Designing a minibinder against RsfS

The target is the bacterial ribosomal silencing factor RsfS.

Target sequence: MTVRLSAEHKARQAAQAALEKTAMDVMVLDVQRLSSVTDYFLVCSGKSTTHVQTISEAIREGLKAQGVRPLHAEGVAESGWVLLDYGDVLVHIFLEDTRLYYALERLWGDAPTLSLEA

Starting binder sequence: GPLTKKEISKKRIEALKILEKLTKGEPLTPEEEKALEEAIEIHKNPEPDPSAYLFEKYLKKLQ

Here is the predicted structure of the unmutated complex.
Amino acid sequence: MTVRLSAEHKARQAAQAALEKTAMDVMVLDVQRLSSVTDYFLVCSGKSTTHVQTISEAIREGLKAQGVRPLHAEGVAESGWVLLDYGDVLVHIFLEDTRLYYALERLWGDAPTLSLEA
Amino acid sequence: GPLTKKEISKKRIEALKILEKLTKGEPLTPEEEKALEEAIEIHKNPEPDPSAYLFEKYLKKLQ
Repeated sequence: MTVRLSAEHKARQAAQAALEKTAMDVMVLDVQRLSSVTDYFLVCSGKSTTHVQTISEAIREGLKAQGVRPLHAEGVAESGWVLLDYGDVLVHIFLEDTRLYYALERLWGDAPTLSLEA
Repeated sequence: GPLTKKEISKKRIEALKILEKLTKGEPLTPEEEKALEEAIEIHKNPEPDPSAYLFEKYLKKLQ
């Protein structure tokens, strides 16, 4: 029996995996006090559909290595958007234009952000 | 006339705050009730997009 990973730990691991693949504008919002449907909202950008796919794969593999799999995945890199739903962490990987179009992080503009530096 | 994709997404996103109020048990104004009803009607389009997925998570939370 192992200790279950906290939502914050999973969000940080996902953000680290994204940064390792040079995702742009990686932001993790702590929405525990603002949202009834998740605890952390990770948003990041890729430069191309191939880059979005690479970021998505890195996040999935990084969490899988720790025994964590998404409850649901939606979107495709070719549409400019991929979602990985881990329940207590929602991950959105956007092409830059698609991110600006939806601007979902503004829903929780007052949420604290996690520091991603070691 | 018919709503554009951008107008549809905007209506869903605006309604997300209203859905959050409902999950917290807060009362809605008549304007908020109307906006939510419009967004629910629009949400019958099943194409995947980021606003639709989040909107659906809130709807399921309320059921």

Nothing here is measured: all structures and effects on binding are computed predictions.

1. Q: Binder K57, in helix 3, rests against target V37 and forms a salt bridge with target D85. What does K to I at position 57 do?
A: The substitution is predicted to be harmless, and the starting design remains the baseline. Isoleucine keeps the V37 contact but loses the salt bridge, while binder K61 also reaches V37. The charge pair appears dispensable here.

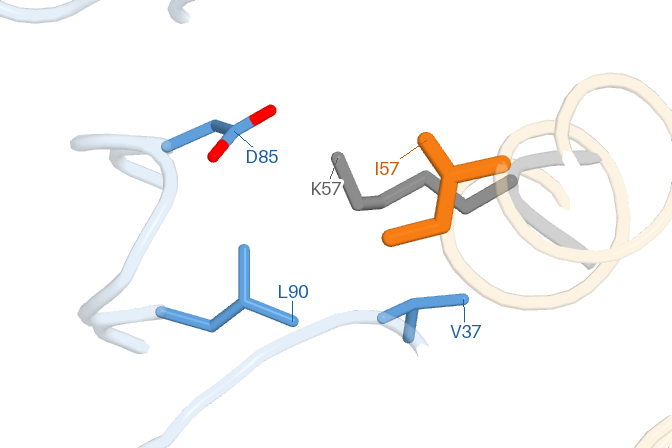
K to I at position 57, with the old side chain gray, the new one orange, and target V37, D85 and L90 blue. Here and below, any dashes link polar atoms that lie close in one sampled model; the text goes by what most predictions agree on, which may be fewer bonds.

2. Q: Binder E20, in helix 1, lies against target S35 and S36 and hydrogen bonds to the side chain and backbone of S36. How does E to D at position 20 fare?
A: It is predicted to be harmless, but is not kept. The shorter aspartate gives up the packing and preserves the hydrogen bonds, which may matter more.

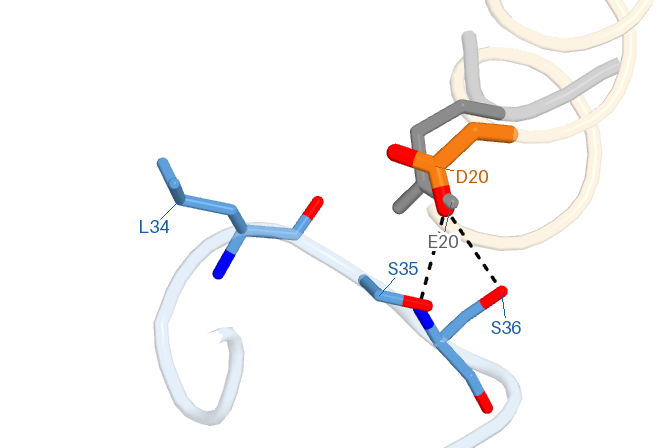
E to D at position 20, beside target L34, S35 and S36.

3. Q: Binder K6 touches target Y101 and hydrogen bonds to it through the binder backbone. What about K to R at position 6?
A: The prediction is a harmless change, and the baseline stands. Arginine loses the hydrogen bond but, being similarly long, still lies against the ring.

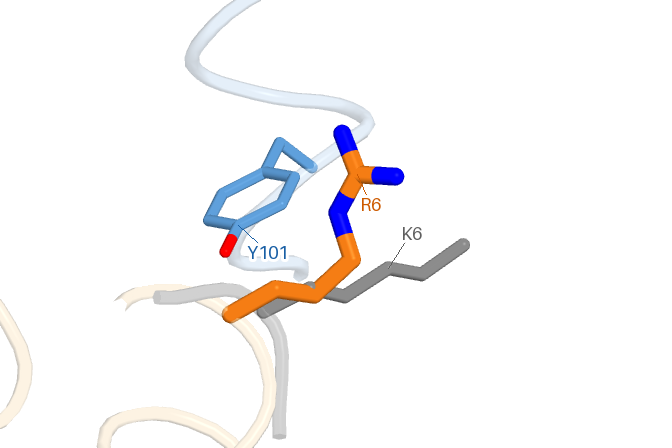
K to R at position 6, beside target Y101.

4. Q: Binder K17, in helix 1, contacts target L107. What follows from K to P at position 17?
A: This is predicted to be helpful, and P17 enters the baseline. Proline also contacts L107, so the contacts alone do not explain the gain. Although proline often disrupts helices, its compact nonpolar ring may suit this leucine.

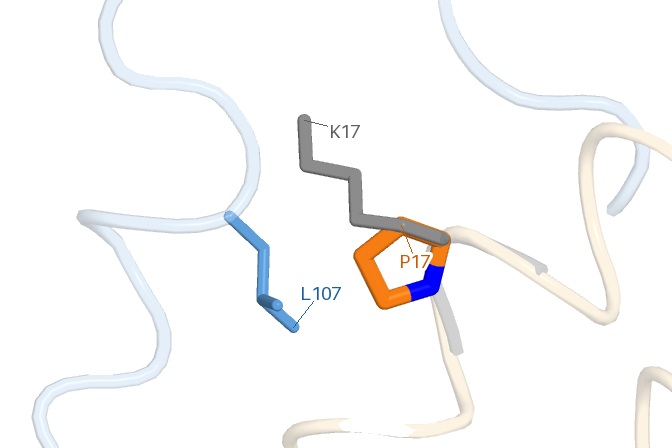
K to P at position 17, next to target L107.

5. Q: Binder P48, in the loop before helix 3, sits against target E74. What does P to G at position 48 do?
A: It is predicted to be very helpful and is carried forward. Glycine only grazes E74, and the binder repositions: its K10 meets target Y101 and Y102, and its I13 reaches target W81. Binder L16, T23 and D49 lose their links to target L107, S36 and Y102, respectively. Glycine's backbone freedom probably allows a better overall fit.

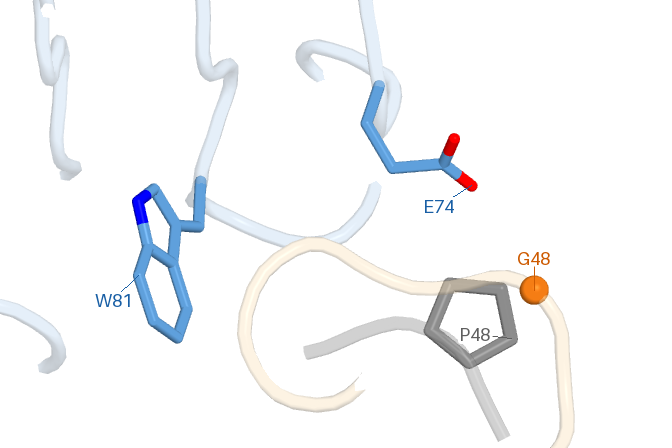
P to G at position 48, near target E74 and W81.

6. Q: Binder I40, in helix 2, has no lasting contact with the target. How does I to K at position 40 fare?
A: The substitution is predicted to be very harmful and is dropped. Lysine does not engage the target either, yet the binder moves, separating its K10 from target Y101 and its S9 from target Y102. Replacing a hydrophobic residue with a charge may disturb the binder's own helix packing.

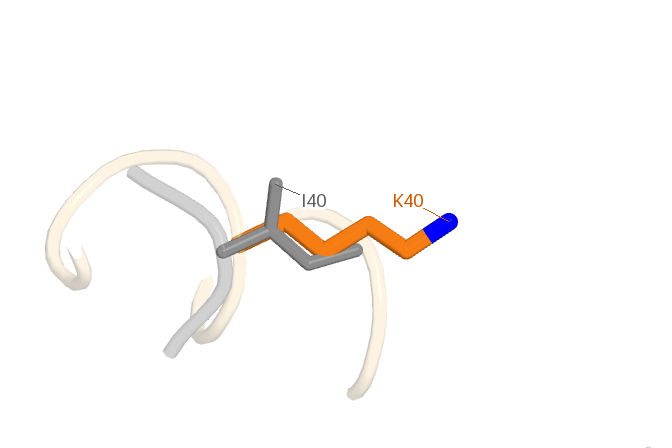
I to K at position 40, with no target residue near enough to show.

7. Q: Binder K6 contacts target Y101 and binder L16 contacts target W108, while binder T23 and G48 brush target S36 and E74, respectively. What comes of K to E at position 6, L to N at 16, T to V at 23 and G to P at 48?
A: Together they are predicted to be very harmful, and none is kept. E6, N16, V23 and P48 meet target Y101, L107, S36 and E74, respectively, but the binder shifts and its K10 leaves target Y101 and Y102. The restored proline is a plausible cause, though it is not isolated here.

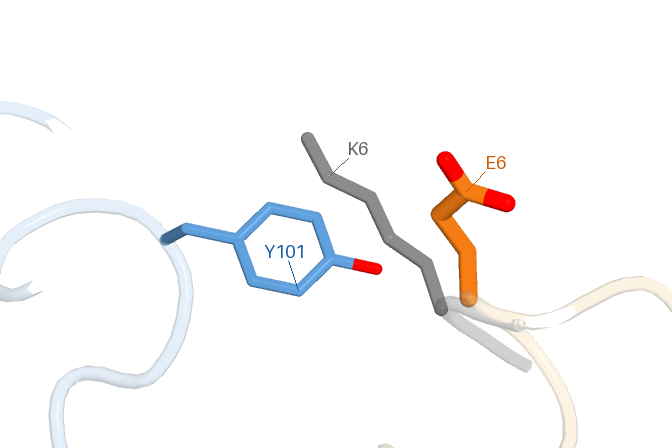
K to E at position 6 near target Y101, with the old binder overlaid on the new pose.

8. Q: Binder S9 lies against target Y102. What about S to A at position 9?
A: This one is predicted to be harmless, leaving the baseline as it is. Alanine touches the same ring, suggesting that the serine hydroxyl adds little.

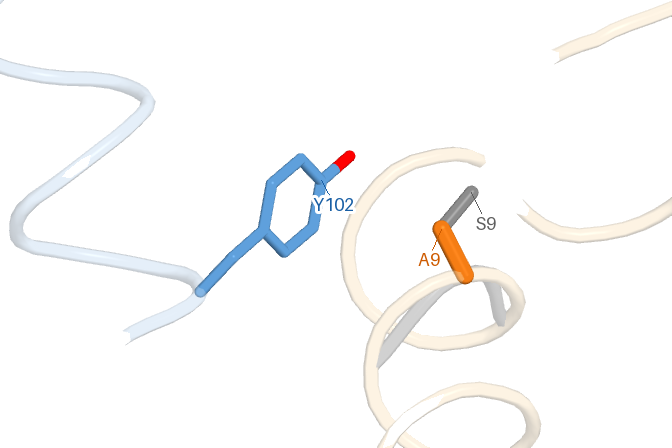
S to A at position 9, beside target Y102.

9. Q: Binder K6 touches target Y101, and binder K10 contacts target Y101 and Y102 while bonding to the Y101 backbone. Binder P50 nestles among target E74, G75, W81 and L83, and binder Y58 meets target V37 and W108. How do K to I at position 6, K to M at 10, P to D at 50 and Y to M at 58 fare?
A: The set is predicted to be very harmful and is discarded. Most packing survives, but M10 cannot make lysine's hydrogen bond. D50 loses target G75 and bonds to the target L83 backbone. The missing lysine bond or a charge near target E74 could be responsible.

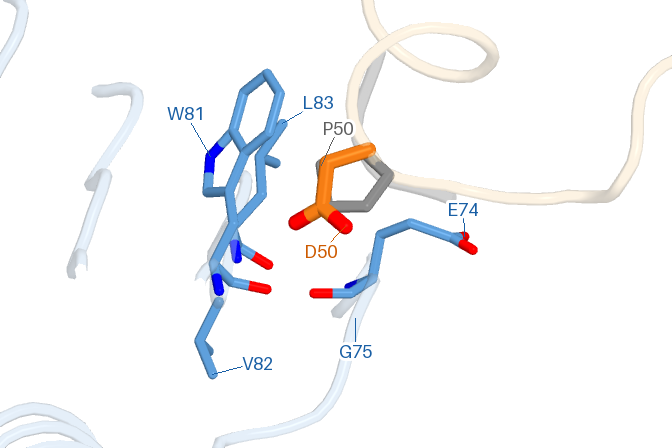
P to D at position 50, among target E74, G75, W81 and L83.

10. Q: Binder G48 only skims target E74. What does G to M at position 48 do?
A: A harmful effect is predicted, so glycine stays. Methionine presses against target E74 and W81, but the binder shifts and its K10 loses target Y101 and Y102. As with proline, closer local contact seems to cost the better overall placement.

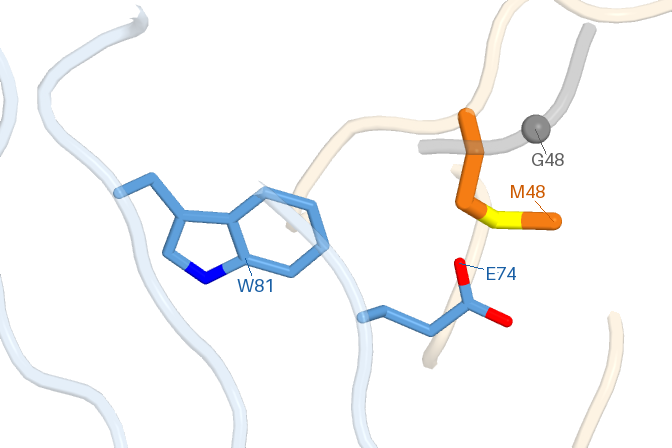
G to M at position 48, near target E74 and W81.

11. Q: Binder E7 grazes target Y101, and the backbone of binder D49 bonds to target E74. Binder P50 occupies the patch around target W81, and binder K57 engages target V37 and D85. What follows from E to R at position 7, D to Q at 49, P to D at 50 and K to R at 57?
A: The combination is predicted to be harmful and is not adopted. R7 remains marginal, while R57 keeps the salt bridge and adds bonds to the target backbone at V37 and G87. Q49 loses the E74 bond. D50 bonds to target Y102 but packs only against W81, and this thinner coverage may outweigh the new bonds.

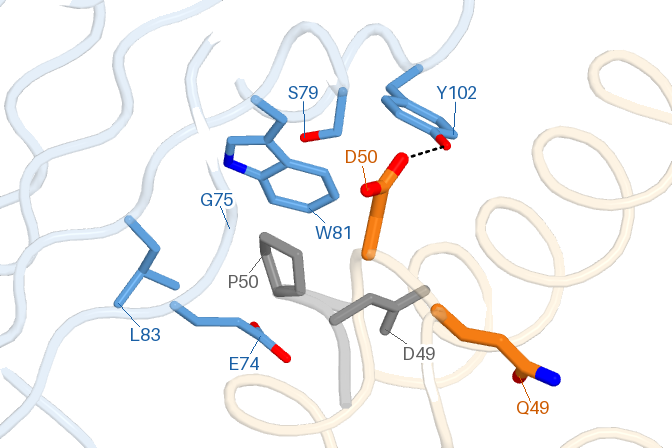
P to D at position 50 and D to Q at 49, near target E74, W81, L83 and Y102.

12. Q: Binder Y58 rests on target V37 and W108. What about Y to R at position 58?
A: Tyrosine stays, as arginine is predicted to be harmful. R58 keeps V37 and hydrogen bonds to target S36, but both it and binder L16 lose W108. The aromatic ring probably suits this nonpolar patch better than a charge does.

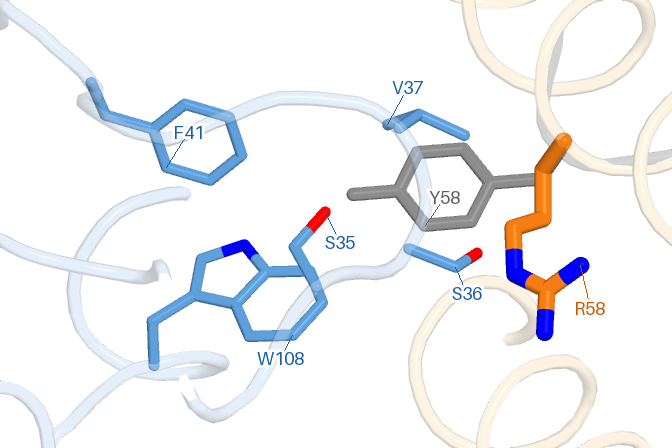
Y to R at position 58, near target S36, V37 and W108.

13. Q: Binder K6 leans on target Y101. What does K to E at position 6 do alone?
A: Reversing the charge is predicted to be harmless, and the baseline is unchanged. Glutamate still contacts Y101, suggesting that the loss in trial 7 depends on the other substitutions.

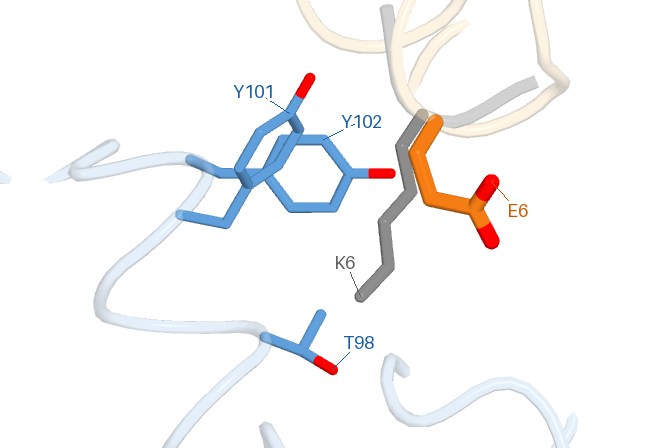
K to E at position 6, beside target T98, Y101 and Y102.

14. Q: Binder K10 engages target Y101 and Y102, and binder L16 touches target W108. Binder E20 bonds to target S35 and S36, and binder D49 to target E74. What comes of K to E at position 10, L to E at 16, E to F at 20 and D to G at 49?
A: They are predicted to be very harmful as a group and are dropped. The binder moves: E10 disengages, E16 turns to target L107, and G49 merely brushes target W81. F20 spreads over target R33 to S36 without the former hydrogen bonds. Several likely anchors vanish at once, so the blame cannot be divided.

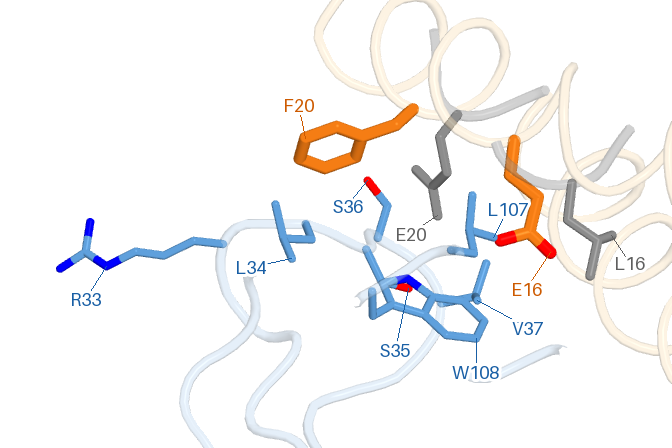
E to F at position 20 and L to E at 16, near target R33 to V37, L107 and W108.

15. Q: Binder S9 touches target Y102 and binder E20 bonds to target S35 and S36, while binder E37 and A52 make no consistent target contact. How do S to A at position 9, E to D at 20, E to D at 37 and A to S at 52 fare?
A: The set is predicted to be helpful, and all four join the baseline. A9 keeps Y102, and D37 and S52 remain off the interface. D20 rests on S35 and bonds to target S36 and W108, while binder P17 gains W108 and binder T23 gains S36. This closer fit may explain the gain, but A9 and D20 were each neutral alone (D20 on an earlier baseline), so no single substitution earns the credit.

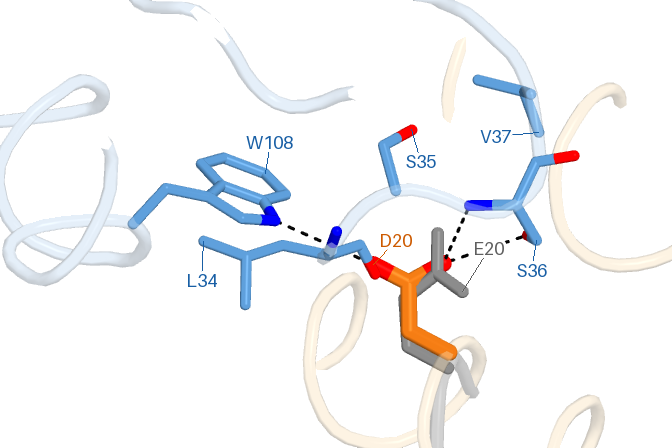
E to D at position 20, near target S35, S36 and W108.

16. Q: Binder K6 touches target Y101, and binder I13 fits against target W81, Y102 and L104. Binder K24 bonds to the target L34 backbone, and binder K57 pairs with target D85. What follows from K to W at position 6, I to F at 13, K to Y at 24 and K to Y at 57?
A: The predicted effect is very harmful, and the baseline holds. W6 adds target T98, F13 adds target L107 and W108, and Y24 switches to target S35 and S36. Y57 loses the salt bridge, binder L54 loses target H92, and binder Y58 loses W108. The bulky rings may crowd helix 3 out of useful contacts.

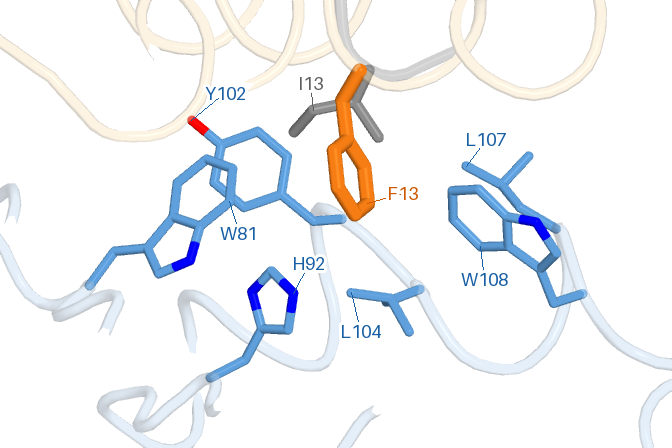
I to F at position 13, among target W81, Y102, L104, L107 and W108.

17. Q: Binder I13 contacts target W81, Y102 and L104. Binder E14 and G48 skim target L107 and E74, respectively, and binder P27 has no stable partner. What about I to L at position 13, E to D at 14, P to T at 27 and G to P at 48?
A: None is kept, since together they are predicted to be very harmful. L13 meets target L104 and L107, P48 meets E74, and neither D14 nor T27 engages the target. The binder shifts and its K10 again leaves target Y101 and Y102, which points to position 48 without proving it.

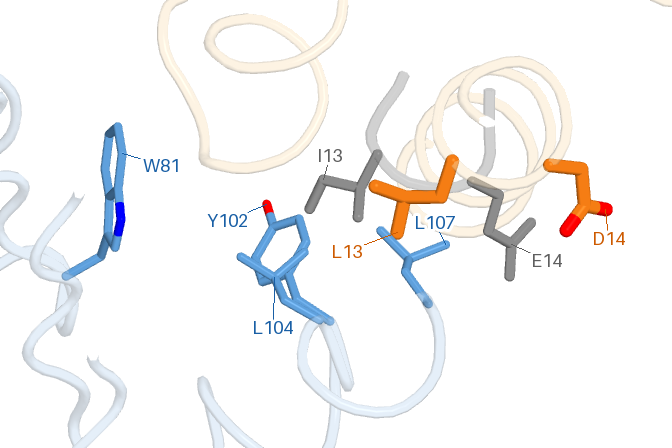
I to L at position 13 and E to D at 14, near target W81, Y102, L104 and L107.

18. Q: Binder L54, in helix 3, sits against target W81, L83 and H92. What does L to N at position 54 do?
A: It is predicted to be very harmful, and leucine stays. The variant cannot be placed reliably on the target, so its contacts are unknown. A polar amide is probably a poor match for this largely hydrophobic surface.

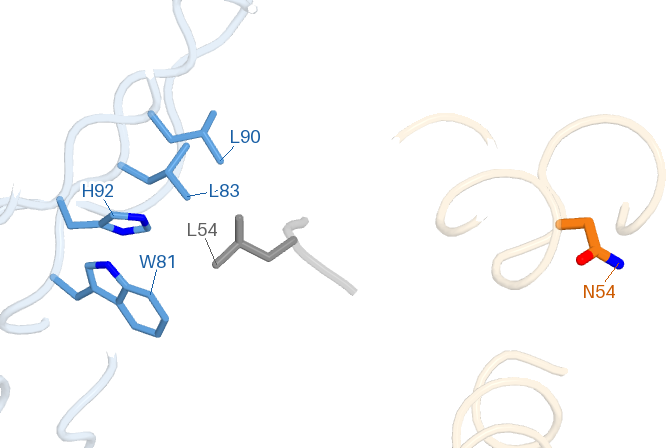
L to N at position 54, overlaid on the earlier pose, near target W81, L83, L90 and H92.

The best design comes from trial 15 and is predicted to be far better than the start. It carries A9, P17, D20, D37, G48 and S52.

Final binder sequence: GPLTKKEIAKKRIEALPILDKLTKGEPLTPEEEKALDEAIEIHKNPEGDPSSYLFEKYLKKLQ

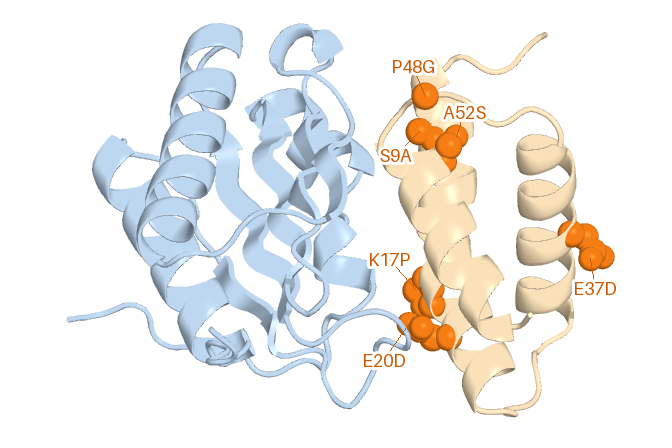
The final complex, with the target pale blue, the binder pale orange and side chains that differ from the start as orange spheres.

On binder helix 3, the predictions favor nonpolar packing: leucine at 54 against target W81, L83 and H92, and tyrosine at 58 against target V37 and W108. Proline at 50 also looks useful, though it is replaced only in combinations. Binder Y53 bonds to target D85 but is untested.

On helix 1, they favor lysine at 10 reaching the target Y101 backbone, isoleucine at 13 near target W81, and an acidic residue at 20 bonding to target S36, all inferred mainly from combined changes. Proline at 17, beside target L107, helps on its own. Binder positions 6, 9 and 57 tolerate the single substitutions tried.

The predictions also favor glycine at binder position 48, apparently for the placement it permits. They argue against proline or methionine there, lysine at 40, asparagine at 54, arginine at 58, and adding several large aromatic residues at once.